A phenylalanine on a short helix is the landmark of this site on HPr, a phosphocarrier protein from Eubacteriales. The binder is a nanobody, numbered sequentially along its chain. All structures and outcomes here are computational predictions, presumably sensible estimates but not measured results.

Target sequence: MKEFTYQIREQNGIHARPAAQLVKEAQKFSSDLTVEKDGRSANLKKLFALMALNVRCGDKVVLSVSGPDEQNAMQSLKTFFQEYL

Starting nanobody: QVQLVESGGGLVQAGGSLRLSCAASGRTFSRLEFGWFRQAPGKEREIVGAIDVSGGKTYYADSVRGRVTISRDYAQNTVYLQMNSLKPEDTAVYYCAAAYVLGPGSPEPVDNLLYWGQGTQVTVSS

Computed backbone of the complex, before any changes:
């Protein structure tokens, strides 16, 4: 299991377009991928669960990855968040 | 492809209730999760709430929590948004959206993950 904490910089947060791109990225991996905000979590492979967290600019989120490809999955998630969010 | 048709919008007095419907076709209804979104004049589209493929998990935005309920009817391939205690701030175009749930190793293009209806107007008067 790997964890990564990130503060969102994107002005519109994780809105529909970046949310869909993130879900598509997450679906490449067999590992369980979750994001948590304020004690609520969402499966990163489920678009509306992710959008329902209502992650906004300035929010701190915790990414959690657990599974057979967790190393590659976490690297991919870090890159995505740092580059687009 | 998924086609979504919203209905049930209209004019309602503050404090009133309204039920929106979203009829879905094109793909197996049981493999879709659904969300309700709204867009008020001059604002960005925002999520109102969502319901998973099983109907067992729901989410509601803080601005509507306690006042709305999302449900789905597998026999009629329809998703509902029940809205109570309506306020003028709830005035918006309401959109049904569907997300196709894929298994591991079956990535779809982004355009195939998210489908939108045409919207239905809800107007809440003082």
């Amino acid at each position: 299991m790997k964890e990564f904490t990130y503060q969102i910089r994107e002005q519109n947060g994780i809105h529909a377009r970046p949310a869909a791109q993130l879900v598509k990225e997450a679906q490449k991996f067999s590992s369980d991928l979750t994001v948590e905000k304020d004690g609520r979590s969402a499966n990163l492979k489920k678009l509306f669960a992710l959008m329902a967290l209502n992650v906004r600019c300035g929010d701190k989120v915790v990414l959690s990855v657990s599974g057979p490809d967790e190393q590659n999955a976490m690297q991919s998630l870090k890159t995505f968040f740092q580059e687009y969010l | 492809q998924v086609q979504l048709v919203e209905s049930g919008g209209g004019l309602v007095q503050a404090g009133g209730s309204l039920r929106l419907s979203c009829a879905a076709s094109g793909r197996t209804f049981s493999r879709l999760e659904f969300g309700w979104f709204r867009q008020a004049p001059g604002k960005e589209r925002e999520i109102v709430g969502a319901i998973d493929v099983s109907g067992g998990k729901t989410y509601y935005a803080d601005s509507v929590r306690g006042r709305v309920t999302i449900s789905r009817d597998y026999a009629q391939n329809t998703v509902y948004l029940q809205m109570n205690s309506l306020k003028p701030e709830d005035t918006a175009v309401y959109y049904c959206a569907a997300a196709y749930v894929l298994g591991p190793g079956s990535p779809e293009p982004v355009d195939n993950l998210l489908y939108w209806g045409q919207g239905t107007q809800v107007t809440v008067s003082s």

That phenylalanine, the target's F48, lies against the binder's E33, F37, A50, A97, A99 and L114. Nearby, the binder's CDR3 loop reaches the target helix carrying A20 and K24. Each round makes one change to the baseline, the best design so far.

## Round 1: position 59

What does Y59R do in CDR2? It scores level with the starting design, which stays the baseline. The tyrosine packs against the target's A52, whereas the arginine rests on A49. The binder's D111 also gains a salt bridge to the target's R17, but these shifts bring no net benefit.

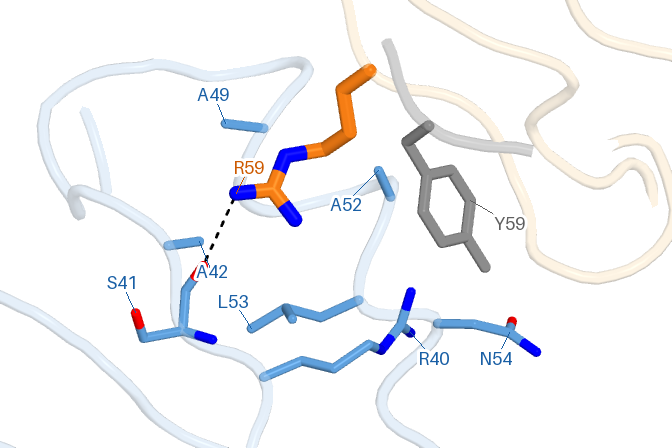
Y59R near the target's R40, A49 and A52, with the old side chain gray, the new one orange and target residues blue. Throughout, dashed lines are the polar contacts of just the one model drawn; a bond that most other predictions lack is treated as absent in the text.

## Round 2: position 114

Does L114I matter in CDR3? Predicted binding is about unchanged, and the leucine stays. Either isomer touches the target's L47 and F48, so moving the side chain's branch seems to make little difference.

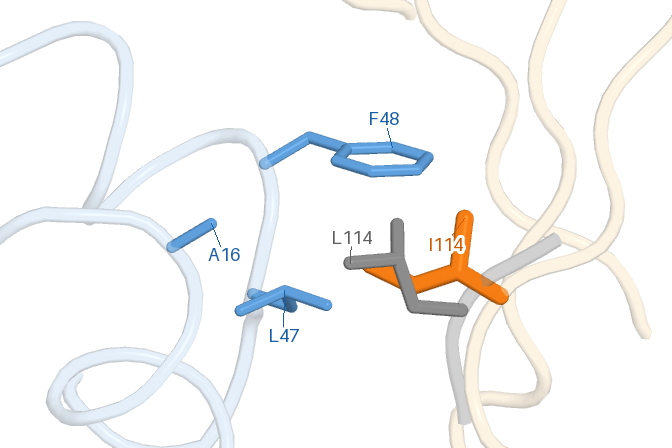
L114I beside the target's A16, L47 and F48.

## Round 3: position 33

How does E33F fare in CDR1? By the model, it is less likely to bind, and it is dropped. The glutamate lies against the target's F48 and hydrogen-bonds to the backbone of L47 and F48. A phenyl ring cannot make those bonds, which may be why the model finds no reliable placement for the variant.

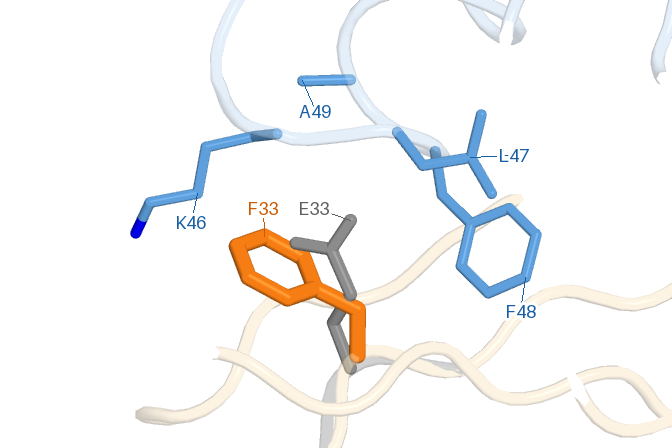
E33F laid onto the earlier design's pose, near the target's K46, L47 and F48.

## Round 4: position 99

What happens with A99F in CDR3? It is predicted to strengthen binding and becomes the baseline. The alanine touches the target's L47 and F48, while the ring reaches on to A20 and V23, probably filling hydrophobic space between the helices. Elsewhere, the binder's D52 gains a salt bridge to the target's K46, and its L114 loses touch with L47.

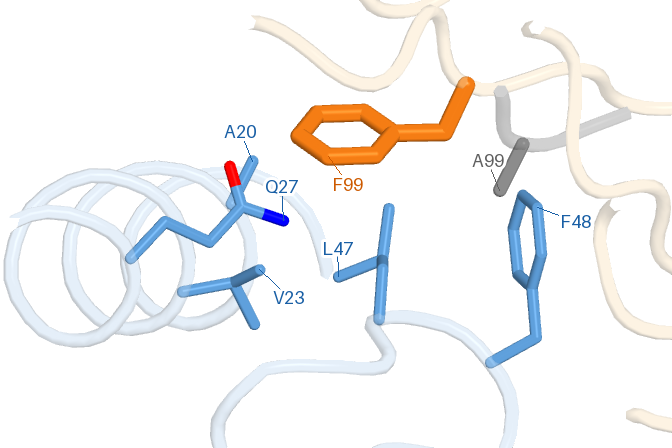
A99F among the target's A20, V23, L47 and F48.

## Round 5: position 114

How does L114M compare? It scores below the baseline and is set aside. The leucine now packs on the target's F48, and methionine adds L47. Extra contact is no guarantee of improvement: holding a more flexible chain in place may cost more than it returns.

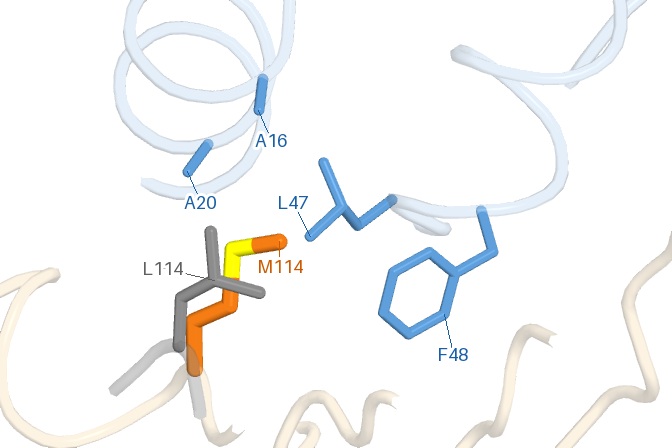
L114M with the target's A16, A20, L47 and F48.

## Round 6: position 108

What comes of E108W in CDR3? The change is predicted to destabilize the complex, so the glutamate stays. Either residue hydrogen-bonds to the target's K24 through its own backbone. Tryptophan, however, removes a negative charge near that lysine, a possible cost, and the binder's D52 loses its salt bridge to the target's K46.

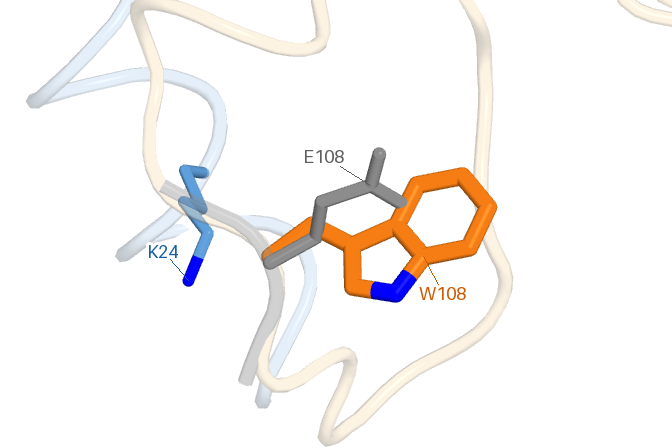
E108W next to the target's K24.

## Round 7: position 109

Does P109G make a difference in CDR3? The score hardly moves, and the baseline stands. Proline and glycine alike only graze the target's K24, and the proline's stiffness appears to count for little here.

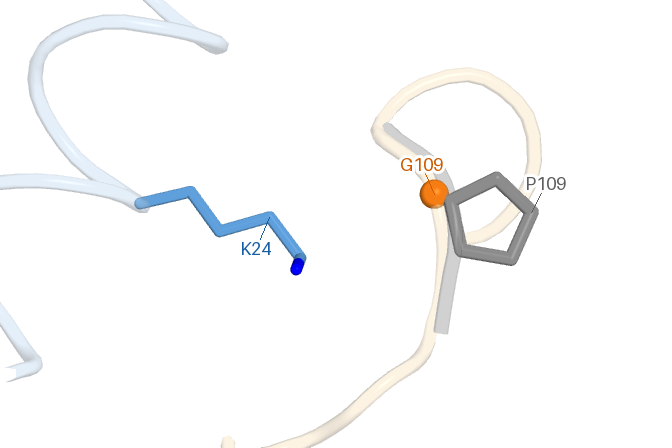
P109G near the target's K24.

## Round 8: position 57

What follows from K57D in CDR2? It is predicted to stabilize the complex and is carried forward with A99F. The lysine has no lasting contact with the target, whereas the aspartate forms a salt bridge with K46. Reversing the charge probably turns a mild repulsion into attraction. The binder's D52 also settles against K46, and its Y59 moves from the target's A49 to A52 and hydrogen-bonds to R40.

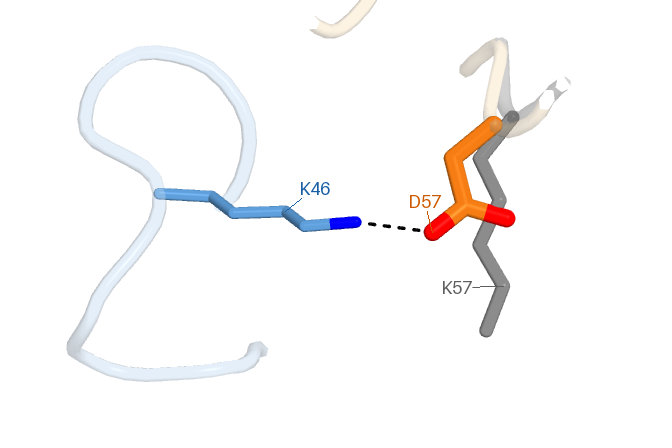
K57D beside the target's K46.

## Round 9: position 98

What is the effect of A98L in CDR3? It scores far below the baseline and is discarded. Both residues only brush the target's F48, so the direct contacts do not explain the drop. Farther off, the binder's Y59 loses the target's R40 and A52, and its E44 loses a salt bridge to the target's R56. The extra bulk may disturb the base of the loop.

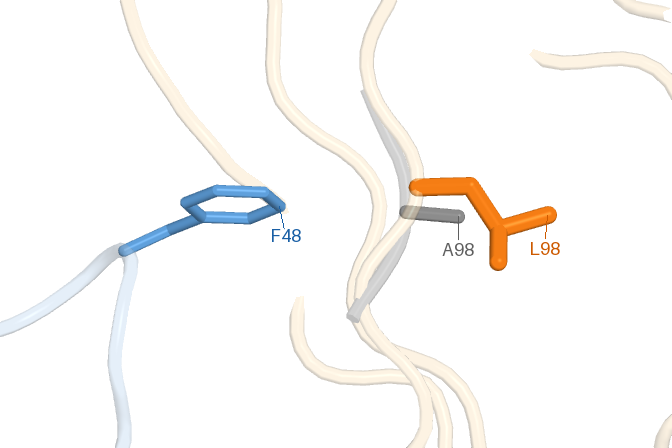
A98L near the target's F48.

## Round 10: position 99

How does the design respond to F99M? Binding is predicted to weaken, so the phenylalanine remains. Methionine still meets the target's V23, L47 and F48 but misses A20. A broad, rigid ring seems to fill this space better than either a thin chain or the original alanine.

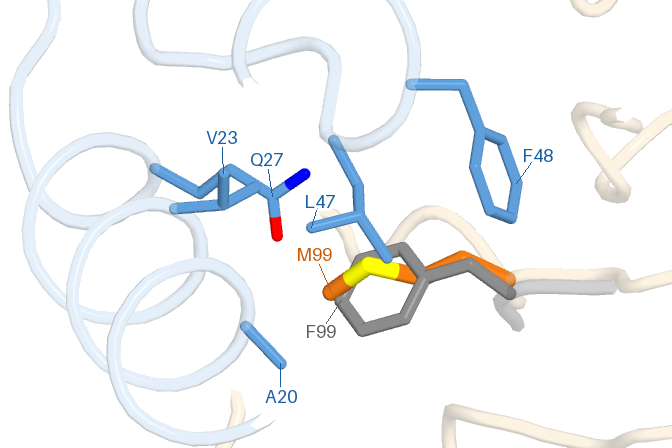
F99M among the target's A20, V23, L47 and F48.

## Round 11: position 33

What does E33F do on the present baseline? The model rates it far less likely to bind, and E33 is kept. The glutamate now lies against the target's K46, L47 and F48, still bonded to the backbone of L47 and F48. The variant again has no trustworthy pose. Backbone NH groups at the start of a helix need partners, which a carboxylate can supply and a phenyl ring cannot.

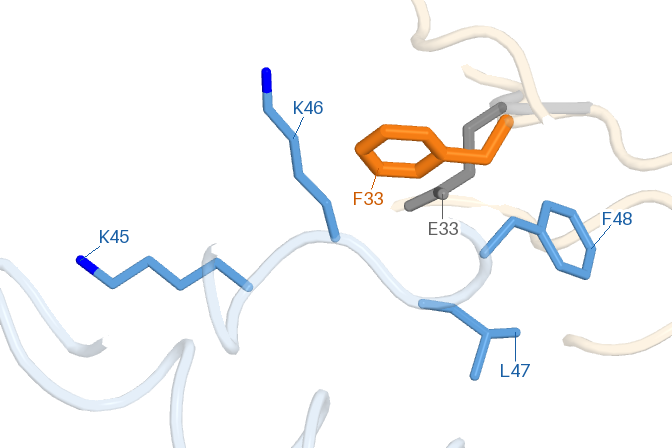
E33F beside the target's K45, K46, L47 and F48.

## Round 12: position 113

Where does L113Y in CDR3 leave the design? It scores below the baseline and goes no further. Tyrosine packs against the target's K24, which the leucine only skims. But the binder's E108 loses its hydrogen bond to K24, its V110 leaves A20, and its Y59 releases R40. The ring may gain its contact by displacing the loop.

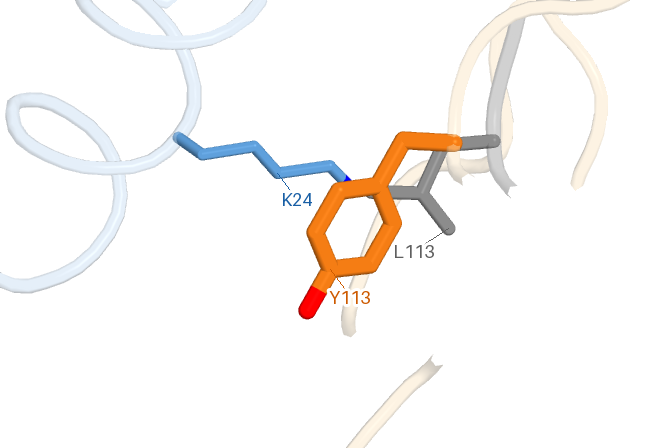
L113Y next to the target's K24.

## Round 13: position 108

How does E108L turn out? It is predicted to weaken binding and is not kept. The backbone hydrogen bond to the target's K24 survives, though the binder's Y59 loses its bond to R40. Leucine and tryptophan both fall short, which suggests that an acidic or polar side chain suits this spot.

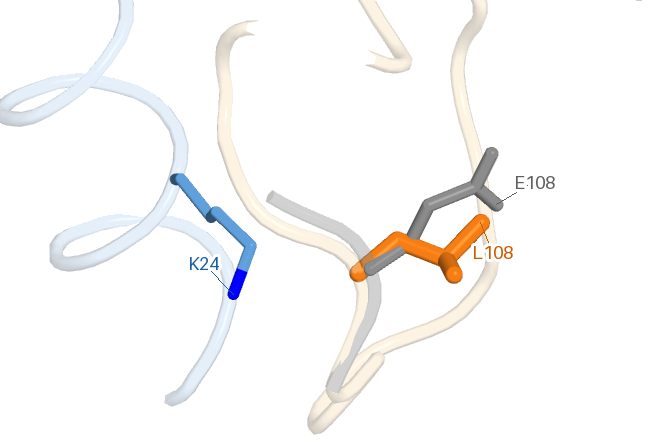
E108L beside the target's K24.

## Round 14: position 59

What does Y59R do alongside A99F and K57D? It scores far above the baseline and takes its place. The tyrosine hydrogen-bonds to the target's R40 and touches A52. The arginine instead bonds to the backbone of S41, on a strand, and lies across both A49 and A52.

In round 1 this same change makes no such bond and brings no gain. The intervening changes may position CDR2 so that the arginine can reach, though their separate roles are untested.

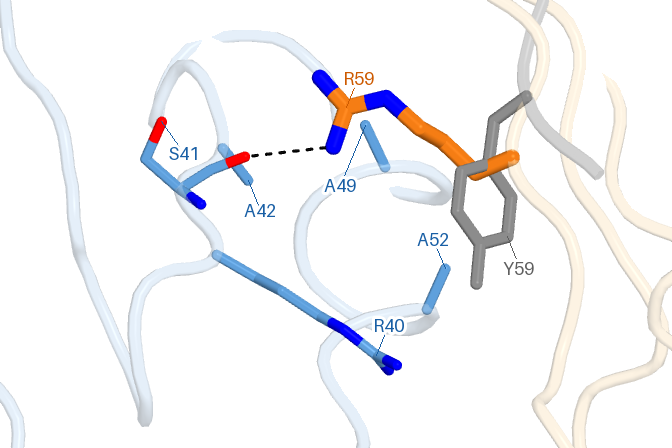
Y59R with the target's R40, S41, A49 and A52.

## Round 15: position 52

What results from D52P in CDR2? The complex is predicted to be less stable, and the aspartate is retained. D52 packs on the target's K46 and forms a salt bridge with it, while proline scarcely reaches it. The binder's D57 loses its bridge to K46 too, and R59 and F99 slip off the target's A52 and V23, respectively.

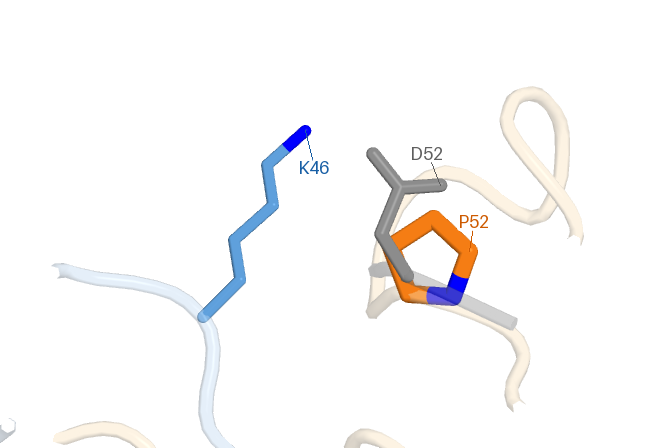
D52P near the target's K46.

## Round 16: position 35

What about G35R in CDR1? By the model, the variant is much less likely to bind, so the baseline holds. The glycine makes only faint contact with the target's F48, and with arginine no dependable pose emerges. A long, charged side chain probably crowds the space that the target's ring occupies.

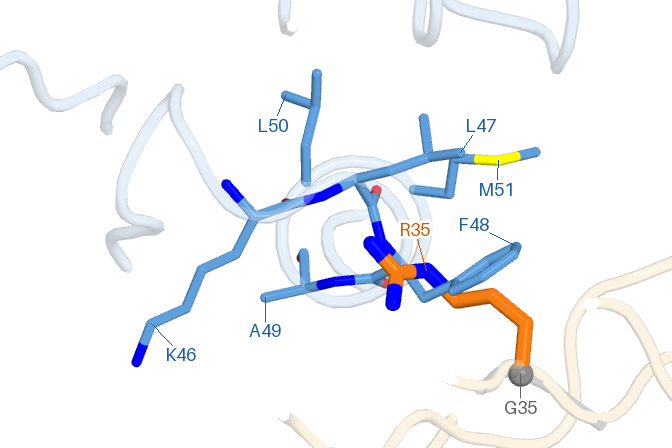
G35R laid onto the earlier design's pose, near the target's L47, F48 and M51.

## Round 17: position 52

How does D52T perform? It is predicted to weaken binding greatly and is left behind. Threonine still packs on the target's K46 but cannot form a salt bridge. As with proline, the binder's D57 loses K46 and its R59 loses A52, suggesting that the aspartate helps organize this whole patch. The contacts do not explain why threonine costs more than proline.

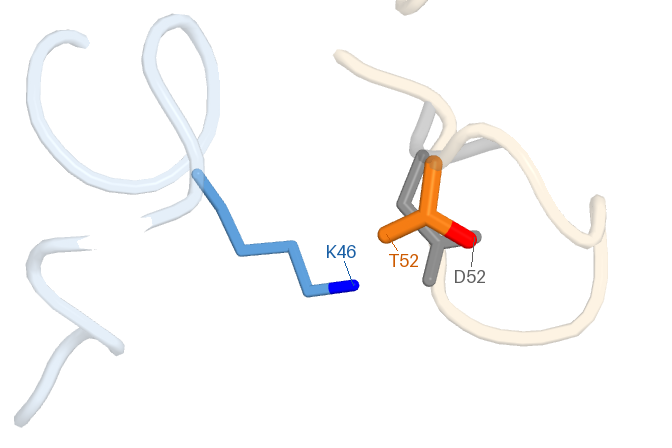
D52T beside the target's K46.

## The resulting design

The best design carries K57D/Y59R/A99F. It scores far above the start, and the model is confident in its interface.

Final nanobody: QVQLVESGGGLVQAGGSLRLSCAASGRTFSRLEFGWFRQAPGKEREIVGAIDVSGGDTRYADSVRGRVTISRDYAQNTVYLQMNSLKPEDTAVYYCAAFYVLGPGSPEPVDNLLYWGQGTQVTVSS

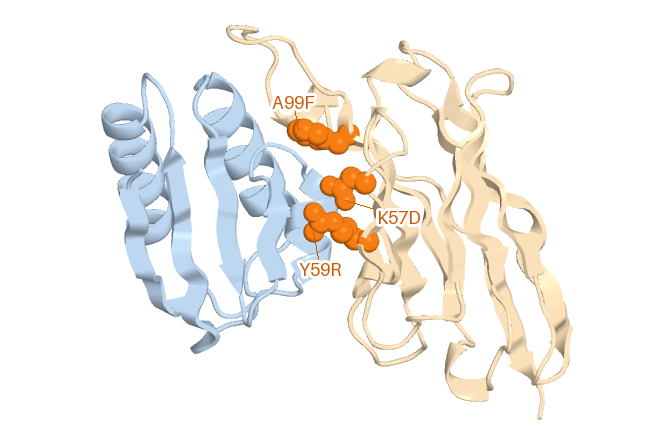
The whole final complex, with the target pale blue, the binder pale orange and the side chains that differ from the start as orange spheres.

## What the target wants

The predictions favor a hydrophobic cradle around the target's F48, formed by the binder's F37, I47, A50, A97 and L114. They also favor an aromatic ring at binder position 99, reaching the target's V23, L47 and F48.

Around this core, they favor precisely placed polar groups: E33 against the backbone of the target's L47 and F48, aspartates at 52 and 57 facing its K46, and glutamate at 108 near its K24. With those residues in place, arginine at 59 is preferred, bonding to the target's S41 backbone and covering A49 and A52.

The predictions argue against bulk at binder positions 35, 98 and 113, methionine at 99 or 114, hydrophobic replacements at 33 or 108, and loss of the acid at 52.